# Side-chain replacements in a minibinder against an anti-sigma factor antagonist

The target is the anti-sigma factor antagonist from Phycisphaerae bacterium.

Target sequence: MAETRSPLTVTNHKDIAVVEFRESKILDELNILQIQQSLNELITSRDRCKILLDFANVEHLTSAALGMLINVNNSIRSQNGQLRLASIRPQLLEVFTITKLNKLFRILPTREEALASFE

Starting binder sequence: QSKLDRYFKILEKEYKKTKPHISKEIKEDLKEIKEGIKKKGKEKVEEIDELLELFDEIDKEGGEGEKGEEEKNKLKYYLILFLFELLQ

The two are predicted to dock like this:
């Protein structure tokens, strides 16, 4: 059986799952599917999950990856969980702002601020 | 570019099929997003204009009000992806 590397690094801060992305460019459809699967496992393993996605390492995001994030957001909300996006680089943050994605996602400038924002 | 064309075709097909009520807010949001995209230096926003024209046609036909939650989510999903792809 071929061993696949996890696309995510997950650490716990109390009851918050802090998720970092191993790849800086989330472009490949296989990579996106692996990320979605890993996040879904994390979401279903927790009651009323608290998930922080730390984008510090992420330079580029495709529309396919955005679709994955929308699906993940819906899954988290359906179980009364909370999602925060943190550390989005200025160039990518501008795209989120122009397209009004900051109305869909709760976005904070830093990991620390995002950690403090959980209810 | 082929993702942009695909998302637009899906949006066009689904809006023509379902003909939902088009709120004033979504039209205003699209116009604001169009201007934001243009300020970023992306001048080719013709597909947004085509969507706004389609919305006007649906309004003229007296588009039906409430649609199923699944149909609304599909429209929102592809609209977001379409707008994001325009900025790529």
């Amino acid at each position: 059986m071929a061993e696949t590397r996890s696309p995510l690094t997950v650490t716990n801060h109390k009851d918050i799952a802090v998720v970092e992305f191993r790849e800086s460019k989330i472009l490949d459809e296989l990579n996106i599917l692996q990320i979605q699967q890993s996040l879904n496992e994390l979401i279903t393993s927790r009651d009323r999950c608290k998930i922080l996605l730390d984008f510090a390492n992420v330079e580029h995001l495709t529309s396919a990856a955005l679709g994955m994030l929308i699906n993940v957001n819906n899954s988290i909300r359906s179980q009364n969980g909370q999602l925060r996006l943190a550390s989005i680089r200025p160039q990518l943050l501008e795209v989120f702002t122009i397209t009004k994605l900051n109305k869909l996602f709760r976005i904070l400038p830093t990991r620390e601020e995002a950690l403090a924002s959980f209810e | 570019q082929s993702k942009l064309d695909r998302y637009f075709k899906i949006l066009e097909k689904e809006y023509k099929k379902t003909k939902p009520h088009i709120s004033k807010e979504i039209k205003e949001d699209l116009k604001e997003i169009k201007e934001g995209i243009k300020k970023k230096g992306k001048e080719k926003v013709e597909e947004i204009d085509e969507l706004l024209e389609l919305f006007d046609e649906i309004d003229k036909e007296g588009g039906e009000g409430e649609k199923g939650e699944e149909e609304k989510n599909k429209l929102k999903y592809y609209l977001i992806l379409f707008l994001f792809e325009l900025l790529q």

All structures and outcomes here are predicted by computation and have not been checked by experiment.

1. Y77K and L87A both lie in the binder's fourth helix, where Y77 rests against target G67 and I70, and L87 against target V95 and I98. Computed binding goes up, and both replacements are kept. K77 retains the tyrosine's contacts and adds a hydrogen bond to target N71, probably because its long stem and polar tip suit this mixed surface. A87 only grazes the target, while binder F84 now reaches target F96 and binder K40 loses its salt bridge to target E94.

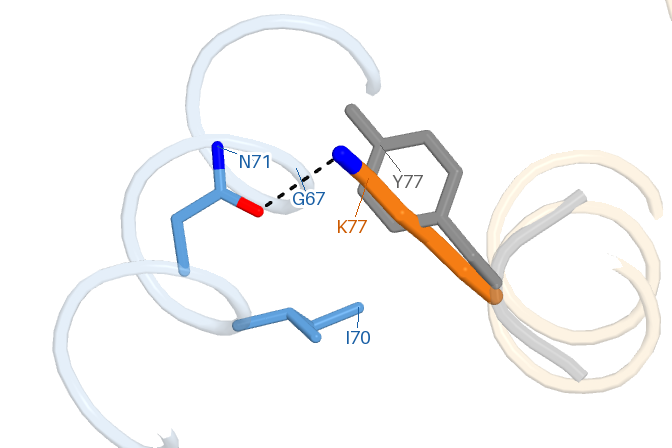
Y77K beside target G67, I70 and N71, with the old side chain gray, the new one orange and target residues blue. These views use one predicted model apiece and draw its polar contacts as dashes; the text counts only contacts that most of the models share.

2. K3Y changes a first-helix lysine that brushes target S63, and K40H a second-helix lysine lying against target E94 and I98. The pair is predicted to be very damaging, leaving no reliable binding arrangement. Histidine, shorter and mostly neutral, may suit acidic E94 less well, though the tyrosine could also be responsible.

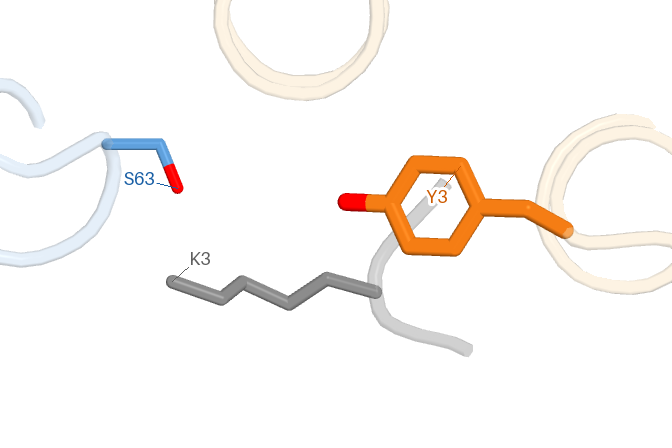
K3Y near target S63, with the variant overlaid on the earlier design's pose.

3. I33E, G36L and K77H come together. In the second helix, I33 sits against target T99 and K100 and G36 skims target I98, while K77 holds the hydrogen bond to target N71. Computed binding goes down sharply, and the binder cannot be placed with confidence. Burying a charge at 33, crowding 36 and shortening 77 are all plausible causes.

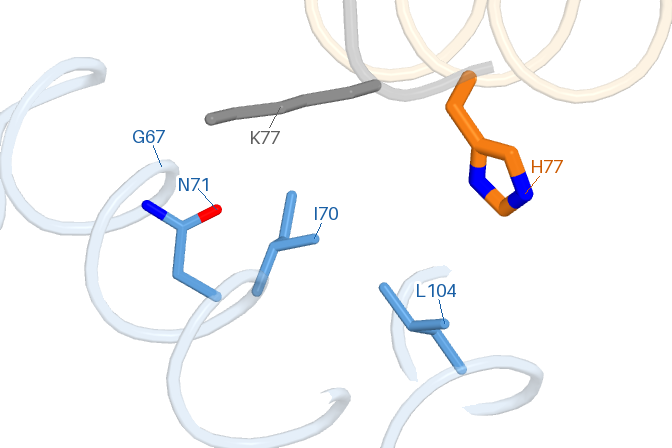
K77H among target G67, I70, N71 and L104, superimposed on the earlier design's pose.

4. I80V and A87V alter two light contacts of the fourth helix, I80 with target L66, I70, L101 and L104, and A87 with target V95 and T99. The modelled interface deteriorates badly. Both valines meet hydrophobic partners, but binder D29 loses target K100 and K103, and binder I33 loses target T99. The local fit may come at the expense of the second helix's seating.

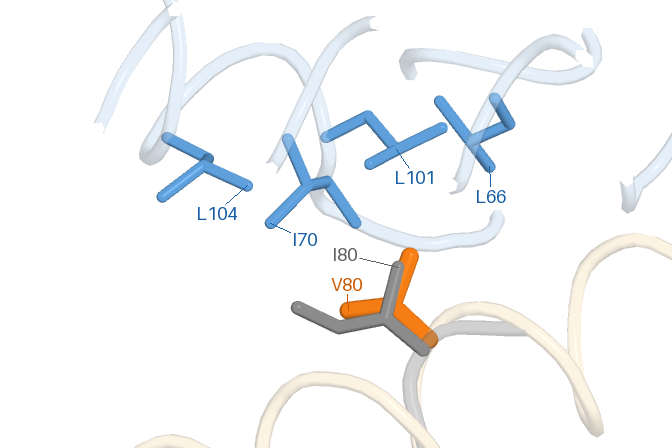
I80V with target L66, I70, L101 and L104.

5. D29E and I33K affect the second helix, where D29 forms salt bridges with target K100 and K103, and I33 contacts target T99 and K100. This variant is expected to be a much weaker binder and has no dependable docking position. A lysine at 33 may repel target K100, and glutamate may be too long to reproduce the aspartate's pairing.

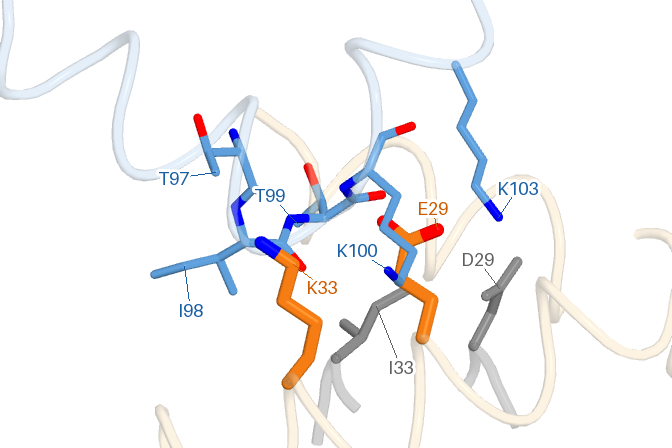
D29E and I33K near target T99, K100 and K103, laid onto the earlier design's pose.

6. I33V trims the side chain against target T99 and K100, and L83R replaces a fourth-helix leucine just within reach of T99. Together they are predicted to be very harmful, with no convincing complex. Valine may cover too little surface, or arginine may bring unwelcome positive charge toward the target's lysines.

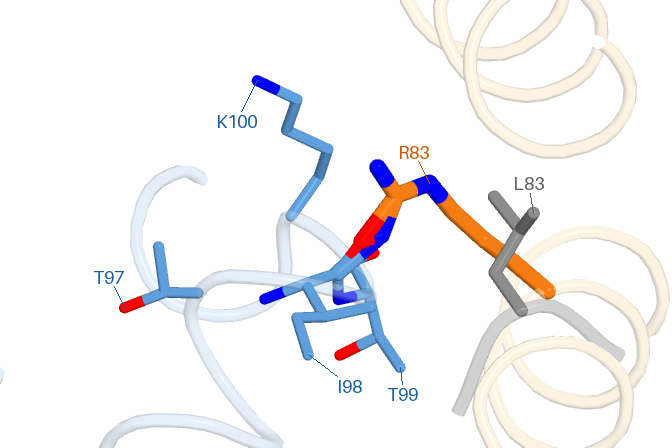
L83R near target T97, I98, T99 and K100.

7. E32I replaces the second-helix glutamate that forms a salt bridge with target K100, and G36N the glycine beside target I98. Computed binding drops steeply, and the binder's placement becomes uncertain. Isoleucine cannot pair with a lysine's charge, and asparagine may not fit the space that glycine leaves.

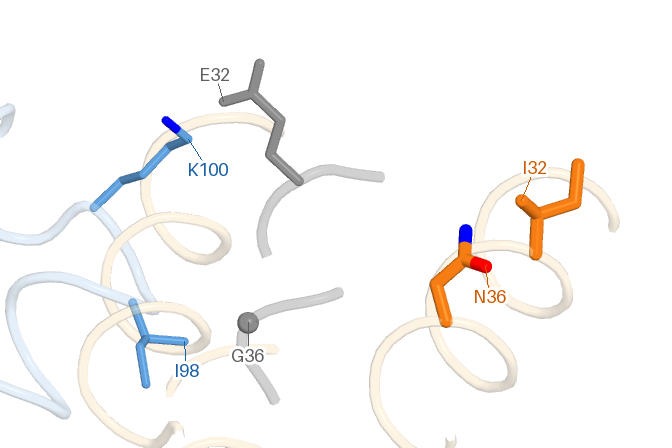
E32I and G36N beside target I98 and K100, shown on the earlier design's pose.

8. D29Q changes the partner of target K100 and K103, while Q88M changes the binder's terminal residue, which hydrogen-bonds to the backbone of target L61. The modelled interface deteriorates severely. Q29 makes no lasting contact, and M88 settles against target V95. That hydrophobic contact apparently cannot offset the lost salt bridges and hydrogen bond.

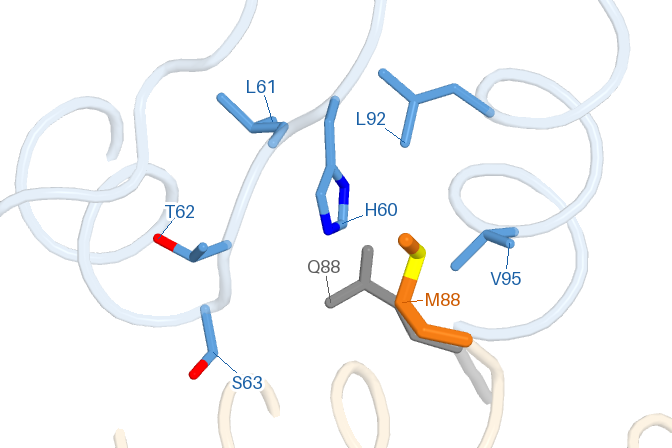
Q88M with target H60, L61, S63 and V95.

9. R6K alters a first-helix residue with no persistent target contact, and I80Y the isoleucine loosely facing target L66, I70, L101 and L104. The combination is predicted to be advantageous and becomes the best design so far. Y80 lies firmly against I70, L101 and L104, and binder L83 closes onto target T99, although binder D29 gives up its salt bridge to target K100. The larger ring probably fills this hydrophobic patch better, but a contribution from K6, still clear of the target, cannot be excluded.

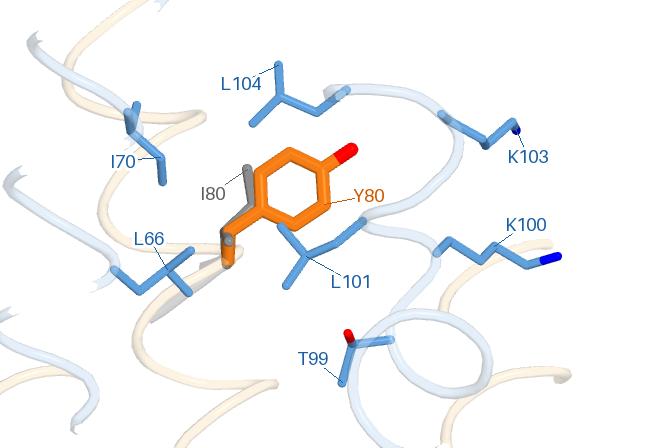
I80Y among target L66, I70, L101 and L104.

10. I26V, in the second helix, and K74E, in the fourth, involve residues that make no regular contact with the target. They are predicted to be tolerated, with essentially no change, and are not carried forward. Neither new side chain engages the target, which may explain why even a charge reversal matters so little.

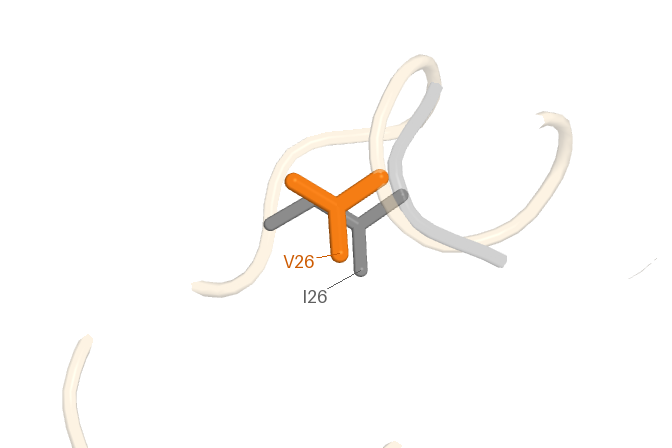
I26V, with no target residue close enough to draw.

11. L11T and E14L in the first helix accompany E50K in the third, all at positions without sustained target contact. The variant is expected to be a stronger binder, and all three replacements are kept. The new residues also stay clear of the target, and binder Q88 loses a contact with target V95. The contacts do not explain the gain, which might arise within the binder itself.

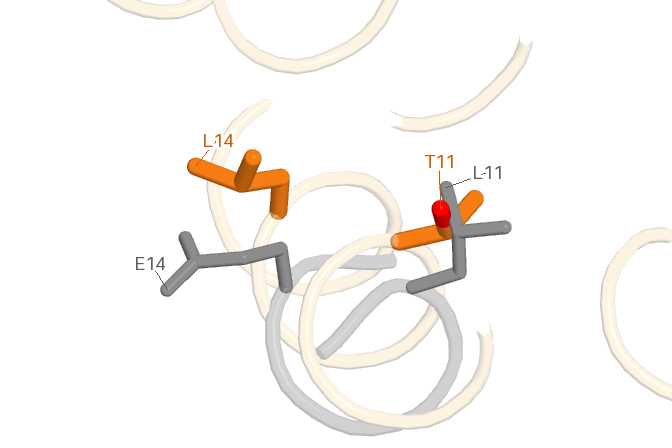
L11T and E14L, with no target residue near enough to show.

12. K77Y and Y80I restore two starting residues. K77 contacts target G67 and I70 and hydrogen-bonds to N71, while Y80 now rests on target L101 and L104. Computed binding goes down a long way. Y77 loses the hydrogen bond, I80 meets I70 instead of the leucines, binder L83 leaves target T99, and binder F84 leaves target L92. These losses suggest that K77 and Y80 together help seat the fourth helix.

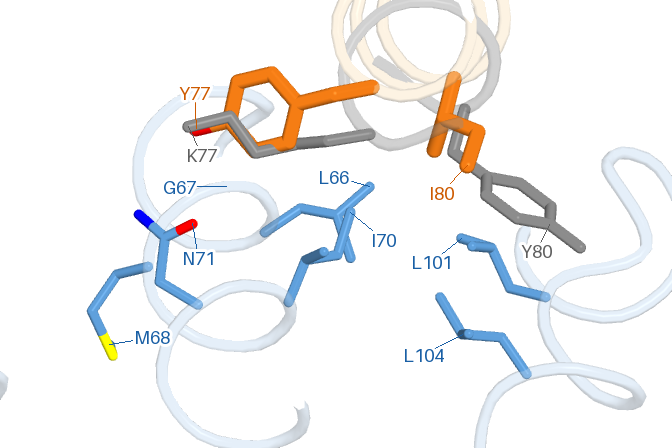
Y80I and K77Y near target G67, I70, N71, L101 and L104.

13. D29Q is combined with K76Y and Q88H. D29 contacts target K100 and pairs with K103, K76 in the fourth helix grazes target L104, and Q88 skims target H60, L61 and S63. The set is predicted to be highly damaging and yields no trustworthy pose. Losing the charge at 29 is a plausible cause, though the two new rings may contribute.

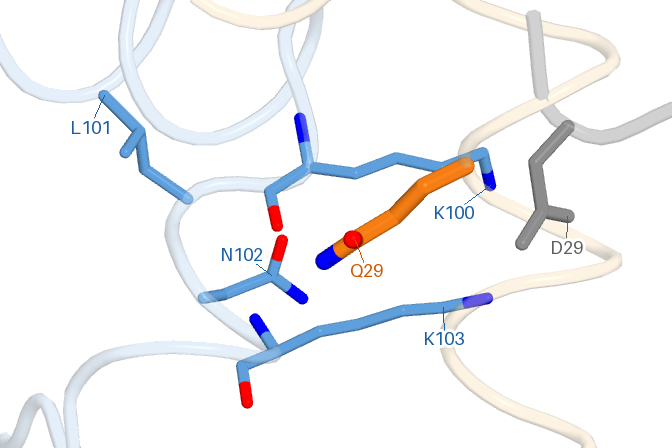
D29Q near target K100 and K103, overlaid on the earlier design's pose.

14. D29E lengthens the acid paired with target K103, and Y80I replaces the ring on target L101 and L104. The modelled interface is much worse. E29 finds no stable partner, binder E32 loses its close contact with target K100, and I80 again meets only I70. Charge alone appears insufficient to hold the salt bridge at 29, although the missing tyrosine could also shift the binder.

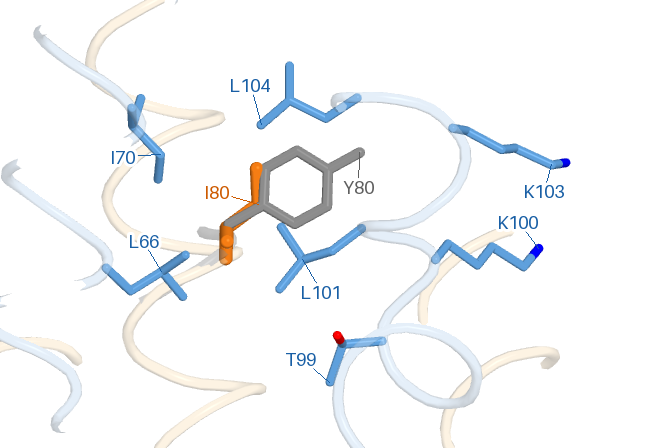
Y80I with target I70, L101 and L104.

15. E32Q neutralizes the salt-bridge partner of target K100, and L81Y enlarges a fourth-helix leucine lying on target L66 and G67. A far weaker binder is expected. Q32 keeps a hydrogen bond to K100, while Y81 contacts target S63 and G67 and makes a backbone hydrogen bond with S63. However, binder Y7 loses its hydrogen bond to S63, Y80 leaves target L104, and L83 leaves target T99. The ring may displace its neighbours, compounding the lost charge pair.

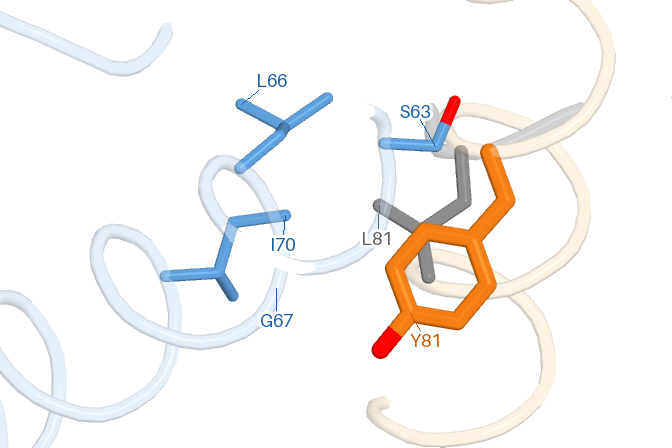
L81Y beside target S63, L66, G67 and I70.

16. D29Y replaces the aspartate at target K100 and K103, and K76V the lysine at the edge of target L104. These replacements are predicted to be severely harmful, and no well-defined complex emerges. Tyrosine cannot form the salt bridge, and valine's poor helix propensity may add to the cost.

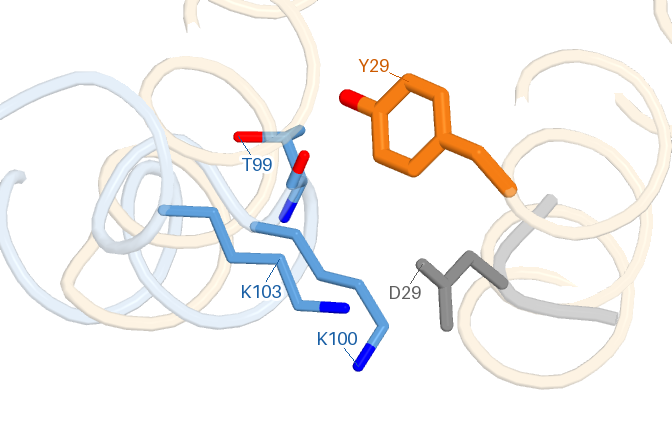
D29Y near target T99, K100 and K103, superimposed on the earlier design's pose.

17. D29I, Y80K and A87G change the salt-bridge partner of target K103, the ring against target L101 and L104, and the alanine near target V95 and T99. Computed binding falls heavily, with no settled position for the binder. Isoleucine facing lysines, lysine facing leucines and a helix-loosening glycine could each be to blame.

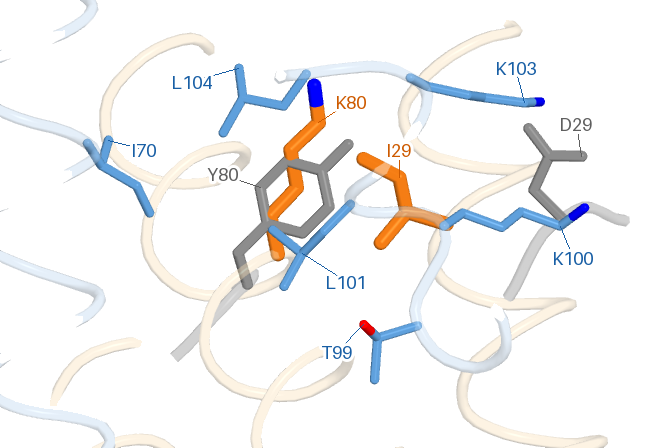
Y80K and D29I with target K100, L101, K103 and L104, laid onto the earlier design's pose.

The best design overall is variant 11, carrying R6K, L11T, E14L, E50K, Y77K, I80Y and L87A. It is predicted to bind far better than the start, with a confidently modelled interface.

Final binder sequence: QSKLDKYFKITEKLYKKTKPHISKEIKEDLKEIKEGIKKKGKEKVEEIDKLLELFDEIDKEGGEGEKGEEEKNKLKKYLYLFLFELAQ

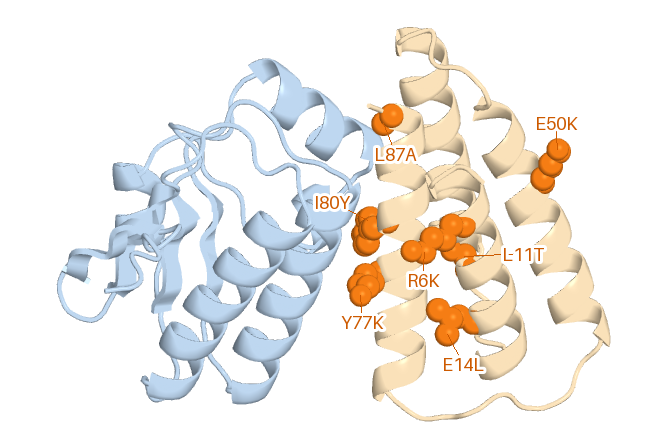
The final complex, with the target pale blue, the binder pale orange and side chains that differ from the start as orange spheres.

Since every variant combines replacements, the preferences at individual positions remain inferences. The predictions favor a hydrophobic fourth helix, with F84 among target L61, L66, L92, V95, F96 and L101, a large aromatic at 80 against target L101 and L104, and leucines at 81 and 83. Small alanine serves at 87. Around this core they favor polar partners: K77 for target N71, Y7 and E85 for target S63, and K40 for target E94, a salt bridge present again in the final design.

On the second helix, the predictions favor D29 paired with target K103, E32 paired with target K100, and hydrophobic I33 against target T99 and K100. Every variant that alters one of these three fares much worse, even with similar residues such as glutamate at 29 or valine at 33. The models also argue against adding bulk at 36 or 81, or putting positive charge at 33, 80 or 83, close to the target's lysines and hydrophobic patch.